# An antibody Fv against an AsnC family transcriptional regulator

## The starting design and its site

The starting design was an antibody Fv that sat across a helix and a neighbouring strand of its target, an AsnC family transcriptional regulator from Hyphomicrobiaceae. All structures, and all verdicts on whether a change strengthened, weakened or maintained binding, came from computation rather than measurement.

Target sequence: MLNLYLFIELLGAANPTAVLNEIKALDVESCDIRNVVQLADDKLVAHVDCENGAAATRVVVEDITGVEGVVQTNIIAVVEPTKD

Starting design: VH: EVQLLESGGGLVQPGGSLRLSCAASGFTLSDYTMSWVRQAPGKGLEWVSSIYGLFDVSYYADSVKGRFTISRDNSKNTLYLQMNSLRAEDTAVYYCARKSEPGFSPQIAIDVWGQGTTVTVSS VL: QAVLTQPASLSASPGASASLTCTLRSGFNVGYYIIYWYQQKPGSPPQYLLRYYTDSHKQQGSGVPSRFSGSKDASANAGILLISGLQSEDEADYYCMIFDRVSYVFGGGTKLTVL

Predicted starting complex, target first:
């Protein structure tokens, strides 16, 4: 499993709580959205576990980017998996 | 200075194959999402394929999916487009293109373009 | 599938303004897309001009004059490129583009003539 941290920028007029809840509710194959937290009025951070790099790319390019109110999504960290 | 230089175009018969190359200089190619965009004679721009940097994951336009393969060789700082089962409608100038910023985001603008290489598919 | 439609040609006088439209297919909302604009002169590759999402989320390309600007017309479901103070060197083909899912979608292009 790849452990990812995503930095998500929002439209200034977007309701950050509504966008956060929509991202948490995404049902994405081969990834689990573990947590989404608000960093600032227009910024979120998501913790996502994905099976592999292909799944990680899909969740960013196809799924989270497609949520209404999301302006930009980027991978800011890849954390090595734990053995347990 | 950032530069992209395409090569490998030419005349080929329908059903044939070509491999295009794009030599990058002034930046590390593997840090960026790279794309191929084509333009048929007298026509507009058409996106062909992209490869995303961090995991080398590729996406293709429906018109070329299964026939074209985007790849890169980081040791040569070079992007490739392997084109198989070529058709007349693949006749175009093929541009290699880079996003303006390193990283992964699909929303970053494509802003660095090569001069293009011409592919002609004709009997 | 998302489709961008541009008029094939537009003419305007030097010193005037040109408003280039980029209409997104019905069923898609232009308000949710960043609209990218490119200029292409004969024999040359495209050059990035600017992108526009909202007035607070926009970017001018490097070296692109401020007389080029982007906007949206929500009632027409369209992106707009405005070129004010037209100069003869502005004569070119202009393309809009969006990112939709995994694809970059280009409009068909507008040939701008300055006469």
């Amino acid at each position: 499993m790849l452990n990812l941290y995503l930095f998500i920028e929002l439209l200034g007029a977007a309701n950050p709580t509504a966008v956060l809840n929509e991202i948490k509710a995404l049902d994405v194959e081969s990834c689990d959205i573990r947590n989404v937290v608000q960093l600032a009025d227009d910024k979120l951070v998501a913790h996502v576990d994905c099976e592999n790099g292909a799944a990680a790319t899909r969740v960013v390019v196809e799924d989270i980017t497609g949520v209404e109110g999301v302006v930009q999504t980027n991978i800011i960290a890849v954390v090595e998996p734990t053995k347990d | 200075e950032v530069q992209l230089l395409e090569s490998g175009g030419g005349l080929v018969q329908p059903g044939g194959s070509l491999r295009l190359s794009c030599a990058a200089s002034g930046f590390t190619l593997s840090d960026y999402t790279m794309s191929w965009v084509r333009q048929a004679p007298g026509k507009g721009l058409e996106w062909v394929s992209s490869i995303y940097g961090l995991f080398d994951v590729s996406y293709y336009a429906d018109s070329v999916k299964g026939r074209f393969t985007i790849s890169r060789d980081n040791s040569k700082n070079t992007l490739y487009l392997q084109m198989n089962s070529l058709r007349a409608e693949d006749t175009a100038v093929y541009y290699c293109a880079r996003k303006s910023e390193p990283g992964f985001s699909p929303q970053i603008a494509i802003d660095v373009w090569g001069q293009g290489t011409t592919v002609t598919v004709s009997s | 599938q998302a489709v961008l439609t541009q008029p094939a040609s537009l003419s305007a006088s030097p010193g005037a303004s040109a408003s280039l439209t980029c209409t997104l297919r019905s069923g898609f909302n232009v308000g949710y897309y960043i609209i990218y604009w490119y200029q292409q002169k004969p024999g040359s590759p495209p050059q990035y001009l600017l992108r526009y999402y909202t007035d607070s989320h926009k970017q001018q390309g490097s070296g692109v004059p401020s007389r080029f600007s982007g906007s949206k017309d929500a009632s027409a479901n369209a992106g707009i490129l405005l070129i004010s103070g037209l100069q003869s060197e502005d004569e070119a083909d202009y393309y809009c583009m969006i990112f939709d899912r995994v694809s970059y979608v280009f409009g068909g292009g507008t040939k701008l003539t300055v006469l």

Binder residues are marked HC (heavy chain) or LC (light chain), and unmarked residues belong to the target. Numbering is sequential along each chain and follows no antibody scheme.

CDR-H2 and CDR-L3 lay along the target helix bearing Thr57, Val61, Glu62 and Thr65. CDR-H3 reached both this helix and the strand from Val71 to Ile75, while CDR-L1 met Glu68 and CDR-L2 covered Leu11 and Val71. Each round altered the best design so far, called the reference, and was compared with it.

## The target strand and Glu62

Round 1 made HC Q107Y, replacing a CDR-H3 glutamine that rested against Val71 and Gln72. The predicted effect was strongly negative, and the starting design remained the reference. The variant could not be placed reliably on the target, so a poor fit of the bulky ring beside the strand is only a guess.

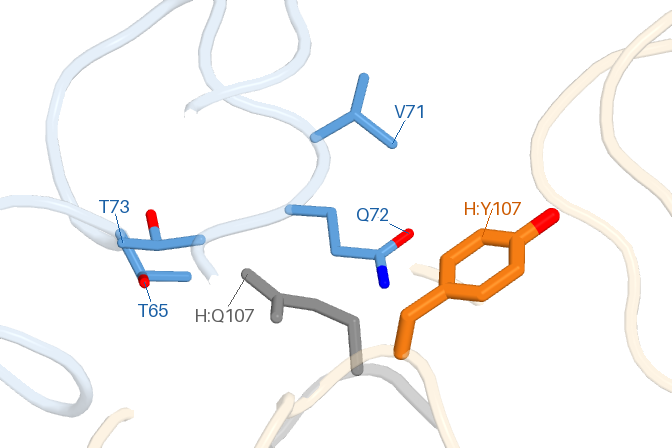
HC Q107Y beside Thr65, Val71, Gln72 and Thr73, with the old side chain gray, the new one orange and target residues blue. These views use one predicted model apiece and draw its polar contacts as dashes; the text goes by what most predictions agree on, which may be fewer bonds.

In round 2, LC V102P replaced a CDR-L3 valine that touched Glu62. The variant scored far above the reference and took its place. Proline kept the contact, while adjacent LC Arg101 now lay against Glu62 and hydrogen-bonded to its backbone. HC Gln107 also gained a bond to the Thr73 backbone, although HC Tyr59 left Thr57. Proline restricts backbone motion and may have held the loop in a shape suited to the helix end.

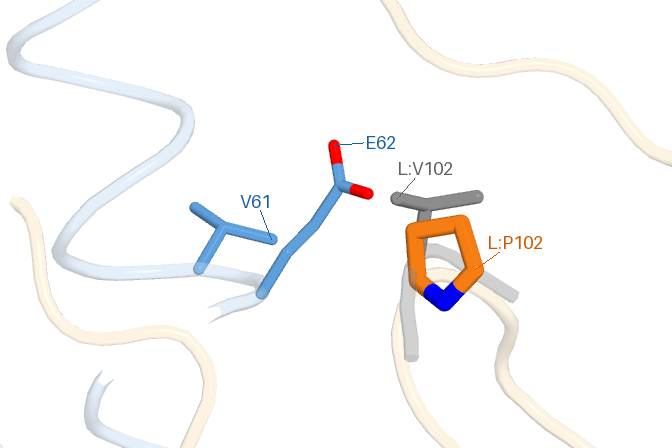
LC V102P near target Val61 and Glu62.

Round 3 tested HC Y59R in CDR-H2, where tyrosine lay against Val61 and Glu62 and hydrogen-bonded to the latter. The change was expected to reduce affinity sharply, and no dependable pose emerged. Although arginine can pair with glutamate, it probably could not replace a ring that covered nonpolar surface while presenting a hydroxyl.

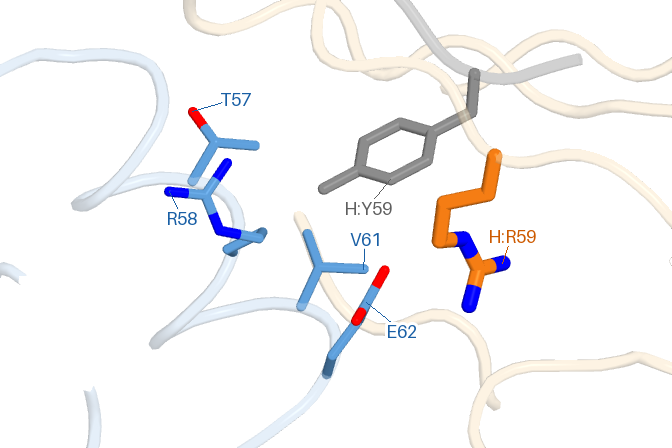
HC Y59R with target Thr57, Arg58, Val61 and Glu62.

HC S105P, in round 4, replaced a CDR-H3 serine that touched Gln72 and Asn74, hydrogen-bonding through its side chain to the Thr73 backbone and through its backbone to Asn74. This variant scored below the reference. Proline still touched Asn74 but made neither bond, as might follow from its lack of a hydroxyl and an amide hydrogen. New helix contacts by HC Tyr59 and HC Phe104 apparently did not compensate.

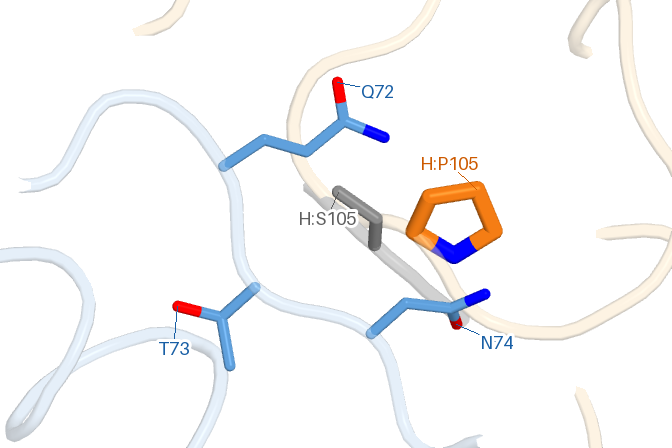
HC S105P beside target Gln72, Thr73 and Asn74.

## The helix face and CDR-H3

Round 5 introduced HC Y52H at a CDR-H2 tyrosine lying over Thr57 and Val61. The predicted effect was large and negative. Histidine reached both residues, but HC Phe104 and HC Ser105 lost their backbone bonds to Asn74. The smaller, more polar ring may have supported nearby CDR-H3 less well.

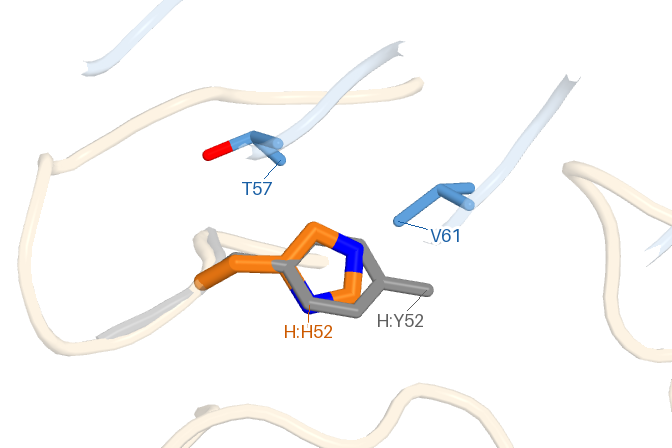
HC Y52H over target Thr57 and Val61.

In round 6, HC K99Y altered a CDR-H3 lysine that had no consistent contact with the target. It was expected to reduce affinity. Tyrosine made no lasting contact either, yet HC Ser105 lost its bond to Asn74 and HC Gln107 left Val71, suggesting an indirect effect on loop shape.

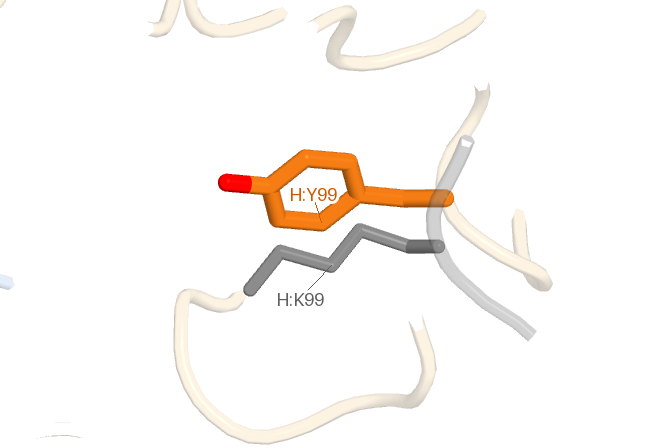
HC K99Y, with no target residue near enough to draw.

Round 7 made HC Q107H. In this reference, the glutamine touched Val71 and Gln72 and hydrogen-bonded to Thr65 and the Thr73 backbone. The variant scored far below the reference. Histidine bonded to the Val71 backbone instead, and the loop's bonds to Asn74 disappeared. Together with round 1, this suggests that a slender, flexible amide bridged helix and strand better than a ring could.

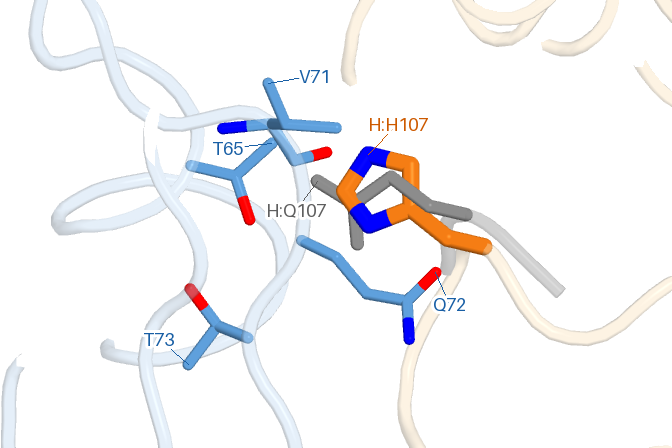
HC Q107H among target Thr65, Val71, Gln72 and Thr73.

For round 8, HC F104I replaced a CDR-H3 phenylalanine that contacted Thr57, Val60 and Ile75 and bonded through its backbone to Asn74. The predicted effect was positive, and the change was carried forward. Isoleucine gave up Thr57 but retained the rest, and LC His57 gained contact with Leu11. A compact, branched side chain may have fitted the hydrophobic patch between helix and strand more comfortably.

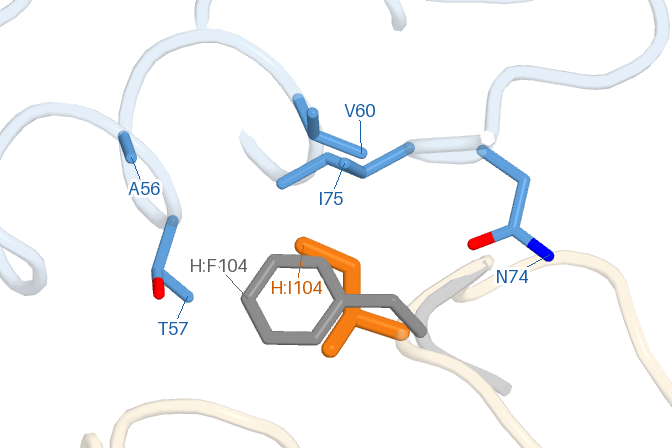
HC F104I with target Ala56, Thr57, Val60, Asn74 and Ile75.

## Around Thr73, Asn74 and Ile75

Round 9 tried HC L54I at a CDR-H2 leucine resting on Ile75. The predicted effect was neutral, so leucine stayed. Isoleucine only grazed Ile75, while LC Phe99 picked up Val61, and these small shifts may have cancelled.

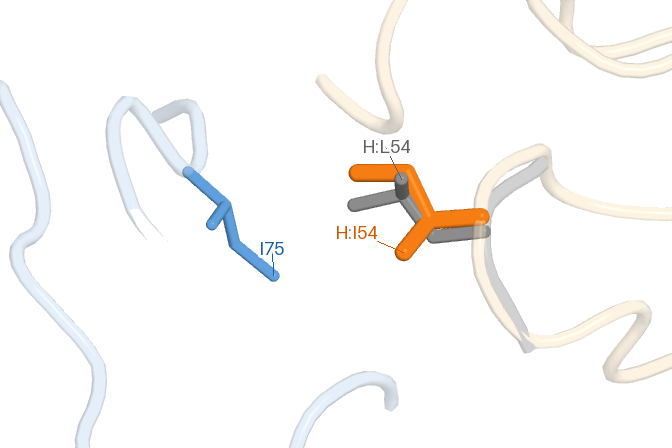
HC L54I next to target Ile75.

In round 10, HC S105G removed the serine side chain from a residue that still bonded to Asn74 and the Thr73 backbone. The variant scored below the reference. Glycine merely brushed those two residues. Since rigid proline and flexible glycine both fell short, the missing hydroxyl is the likeliest shared cause.

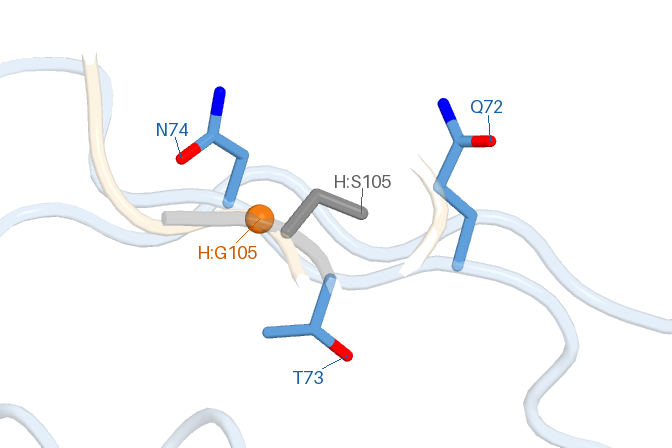
HC S105G beside target Gln72, Thr73 and Asn74.

HC G103T followed in round 11, at a CDR-H3 glycine that hardly reached Asn74. Affinity was expected to stay about the same, and the change was not kept. Threonine settled against Asn74 and LC Phe99 met Val61, but the added contact apparently contributed little.

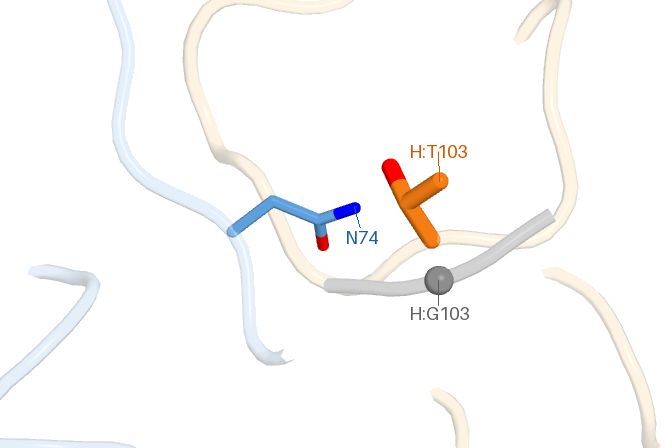
HC G103T near target Asn74.

Round 12 made HC P106S, replacing the CDR-H3 proline that sat against Val61. This was expected to reduce affinity greatly. Serine hydrogen-bonded to Thr65 and the Thr73 backbone, and HC Ile104 gained a backbone bond with Ile75. However, the bonds from HC Ile104 to Asn74 and from HC Ser105 to Thr73 were lost. Proline probably maintained a loop shape worth more than the new polar contacts.

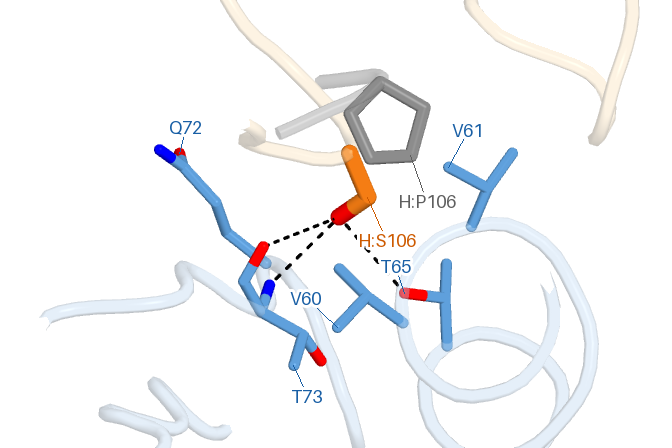
HC P106S among target Val60, Val61, Thr65, Gln72 and Thr73.

## CDR-H2 on the helix, and the surface near Val71

In round 13, HC V57I enlarged a CDR-H2 valine touching Ala54 and Thr57. The variant scored level with the reference and was set aside. Isoleucine also reached Gly53, so this edge seemed to have room for an extra carbon without rewarding it.

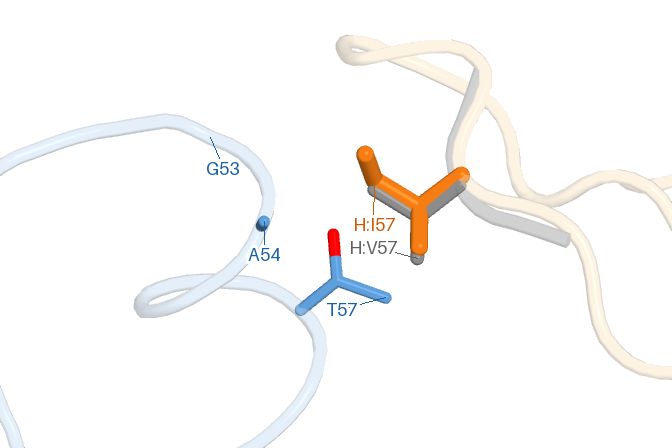
HC V57I with target Gly53, Ala54 and Thr57.

Round 14 tested HC Y59V at the tyrosine that covered Val61 and bonded to Glu62. The predicted effect was strongly negative. Valine held no stable contact with the target, presumably because it was too short. The longer arginine had also fared poorly, so reach alone was unlikely to explain the preference for tyrosine.

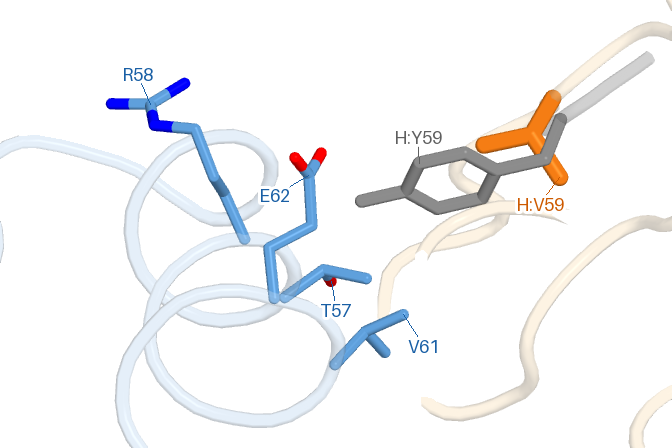
HC Y59V with target Thr57, Arg58, Val61 and Glu62.

HC I108L, in round 15, exchanged a CDR-H3 isoleucine that skimmed Gln72 and Asn74. Predicted affinity was essentially unchanged, and the reference stood. Leucine only brushed Gln72, consistent with a peripheral position that accepted either isomer.

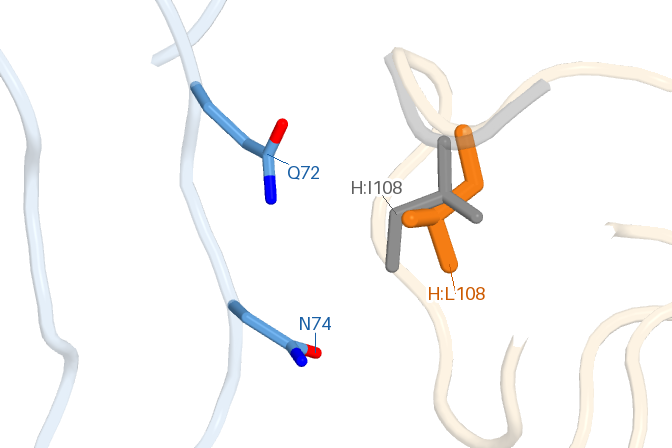
HC I108L near target Gln72 and Asn74.

Round 16 introduced LC I34Y at a CDR-L1 isoleucine in marginal contact with Val71. It was expected to enhance affinity, and the variant became the reference. Tyrosine lay against Val71, LC Tyr32 gained Leu11 and LC Phe99 gained Val61, while LC His57 left Leu11. The larger side chain probably filled a gap that isoleucine had left open.

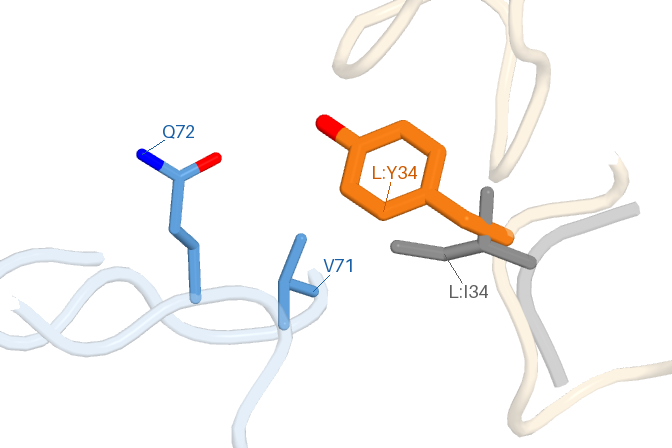
LC I34Y beside target Val71 and Gln72.

In round 17, HC Y52K replaced the tyrosine covering Thr57 and Val61. The variant scored far below the reference and was dropped. It yielded no trustworthy pose from which to read contacts. Taken with the histidine result, this suggests that the patch preferred a broad, uncharged ring to a smaller or charged group.

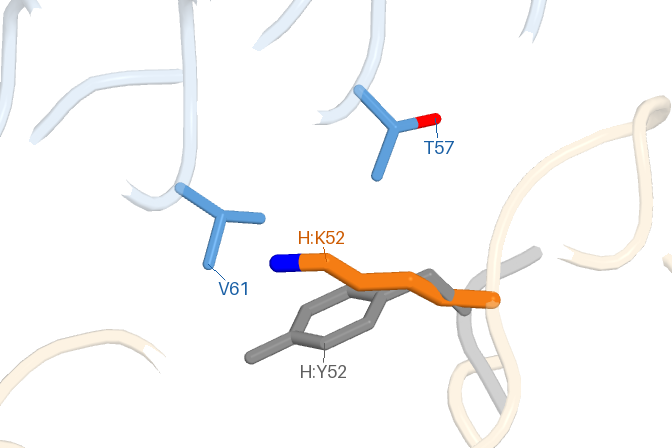
HC Y52K laid onto the reference pose, with target Thr57 and Val61.

## The whole interface

The best design overall came from round 16 and combined HC F104I with LC I34Y/V102P. It scored far above the starting design, and its interface was modelled with confidence.

Final design: VH: EVQLLESGGGLVQPGGSLRLSCAASGFTLSDYTMSWVRQAPGKGLEWVSSIYGLFDVSYYADSVKGRFTISRDNSKNTLYLQMNSLRAEDTAVYYCARKSEPGISPQIAIDVWGQGTTVTVSS VL: QAVLTQPASLSASPGASASLTCTLRSGFNVGYYYIYWYQQKPGSPPQYLLRYYTDSHKQQGSGVPSRFSGSKDASANAGILLISGLQSEDEADYYCMIFDRPSYVFGGGTKLTVL

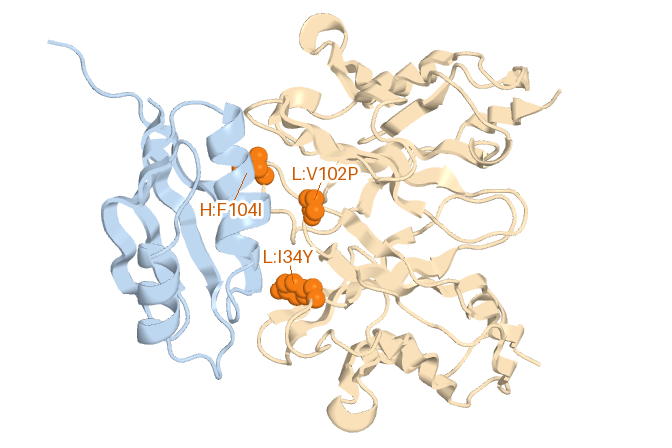
The final complex, with the target pale blue, the binder pale orange and side chains that differ from the start as orange spheres.

Along the target helix, the predictions favored tyrosine at HC 52 over Thr57 and Val61, tyrosine at HC 59 against Val61 and Glu62, and proline at LC 102, beside the LC Arg101 contact with the helix end. Hydrophobic patches were best matched by size, with isoleucine at HC 104 for Val60 and Ile75 and the larger tyrosine at LC 34 for Val71.

Along the strand, they favored a CDR-H3 that preserved its hydrogen bonds, with a serine hydroxyl at HC 105, proline at HC 106 and a glutamine at HC 107 linking Thr65 to Thr73. The modest changes at HC 54, 57, 103 and 108 made little predicted difference. The predictions argued against rings at HC 107, tyrosine in place of HC Lys99, smaller or charged replacements for the two CDR-H2 tyrosines, and loss of HC Ser105 or HC Pro106, even when the substitute offered new hydrogen bonds.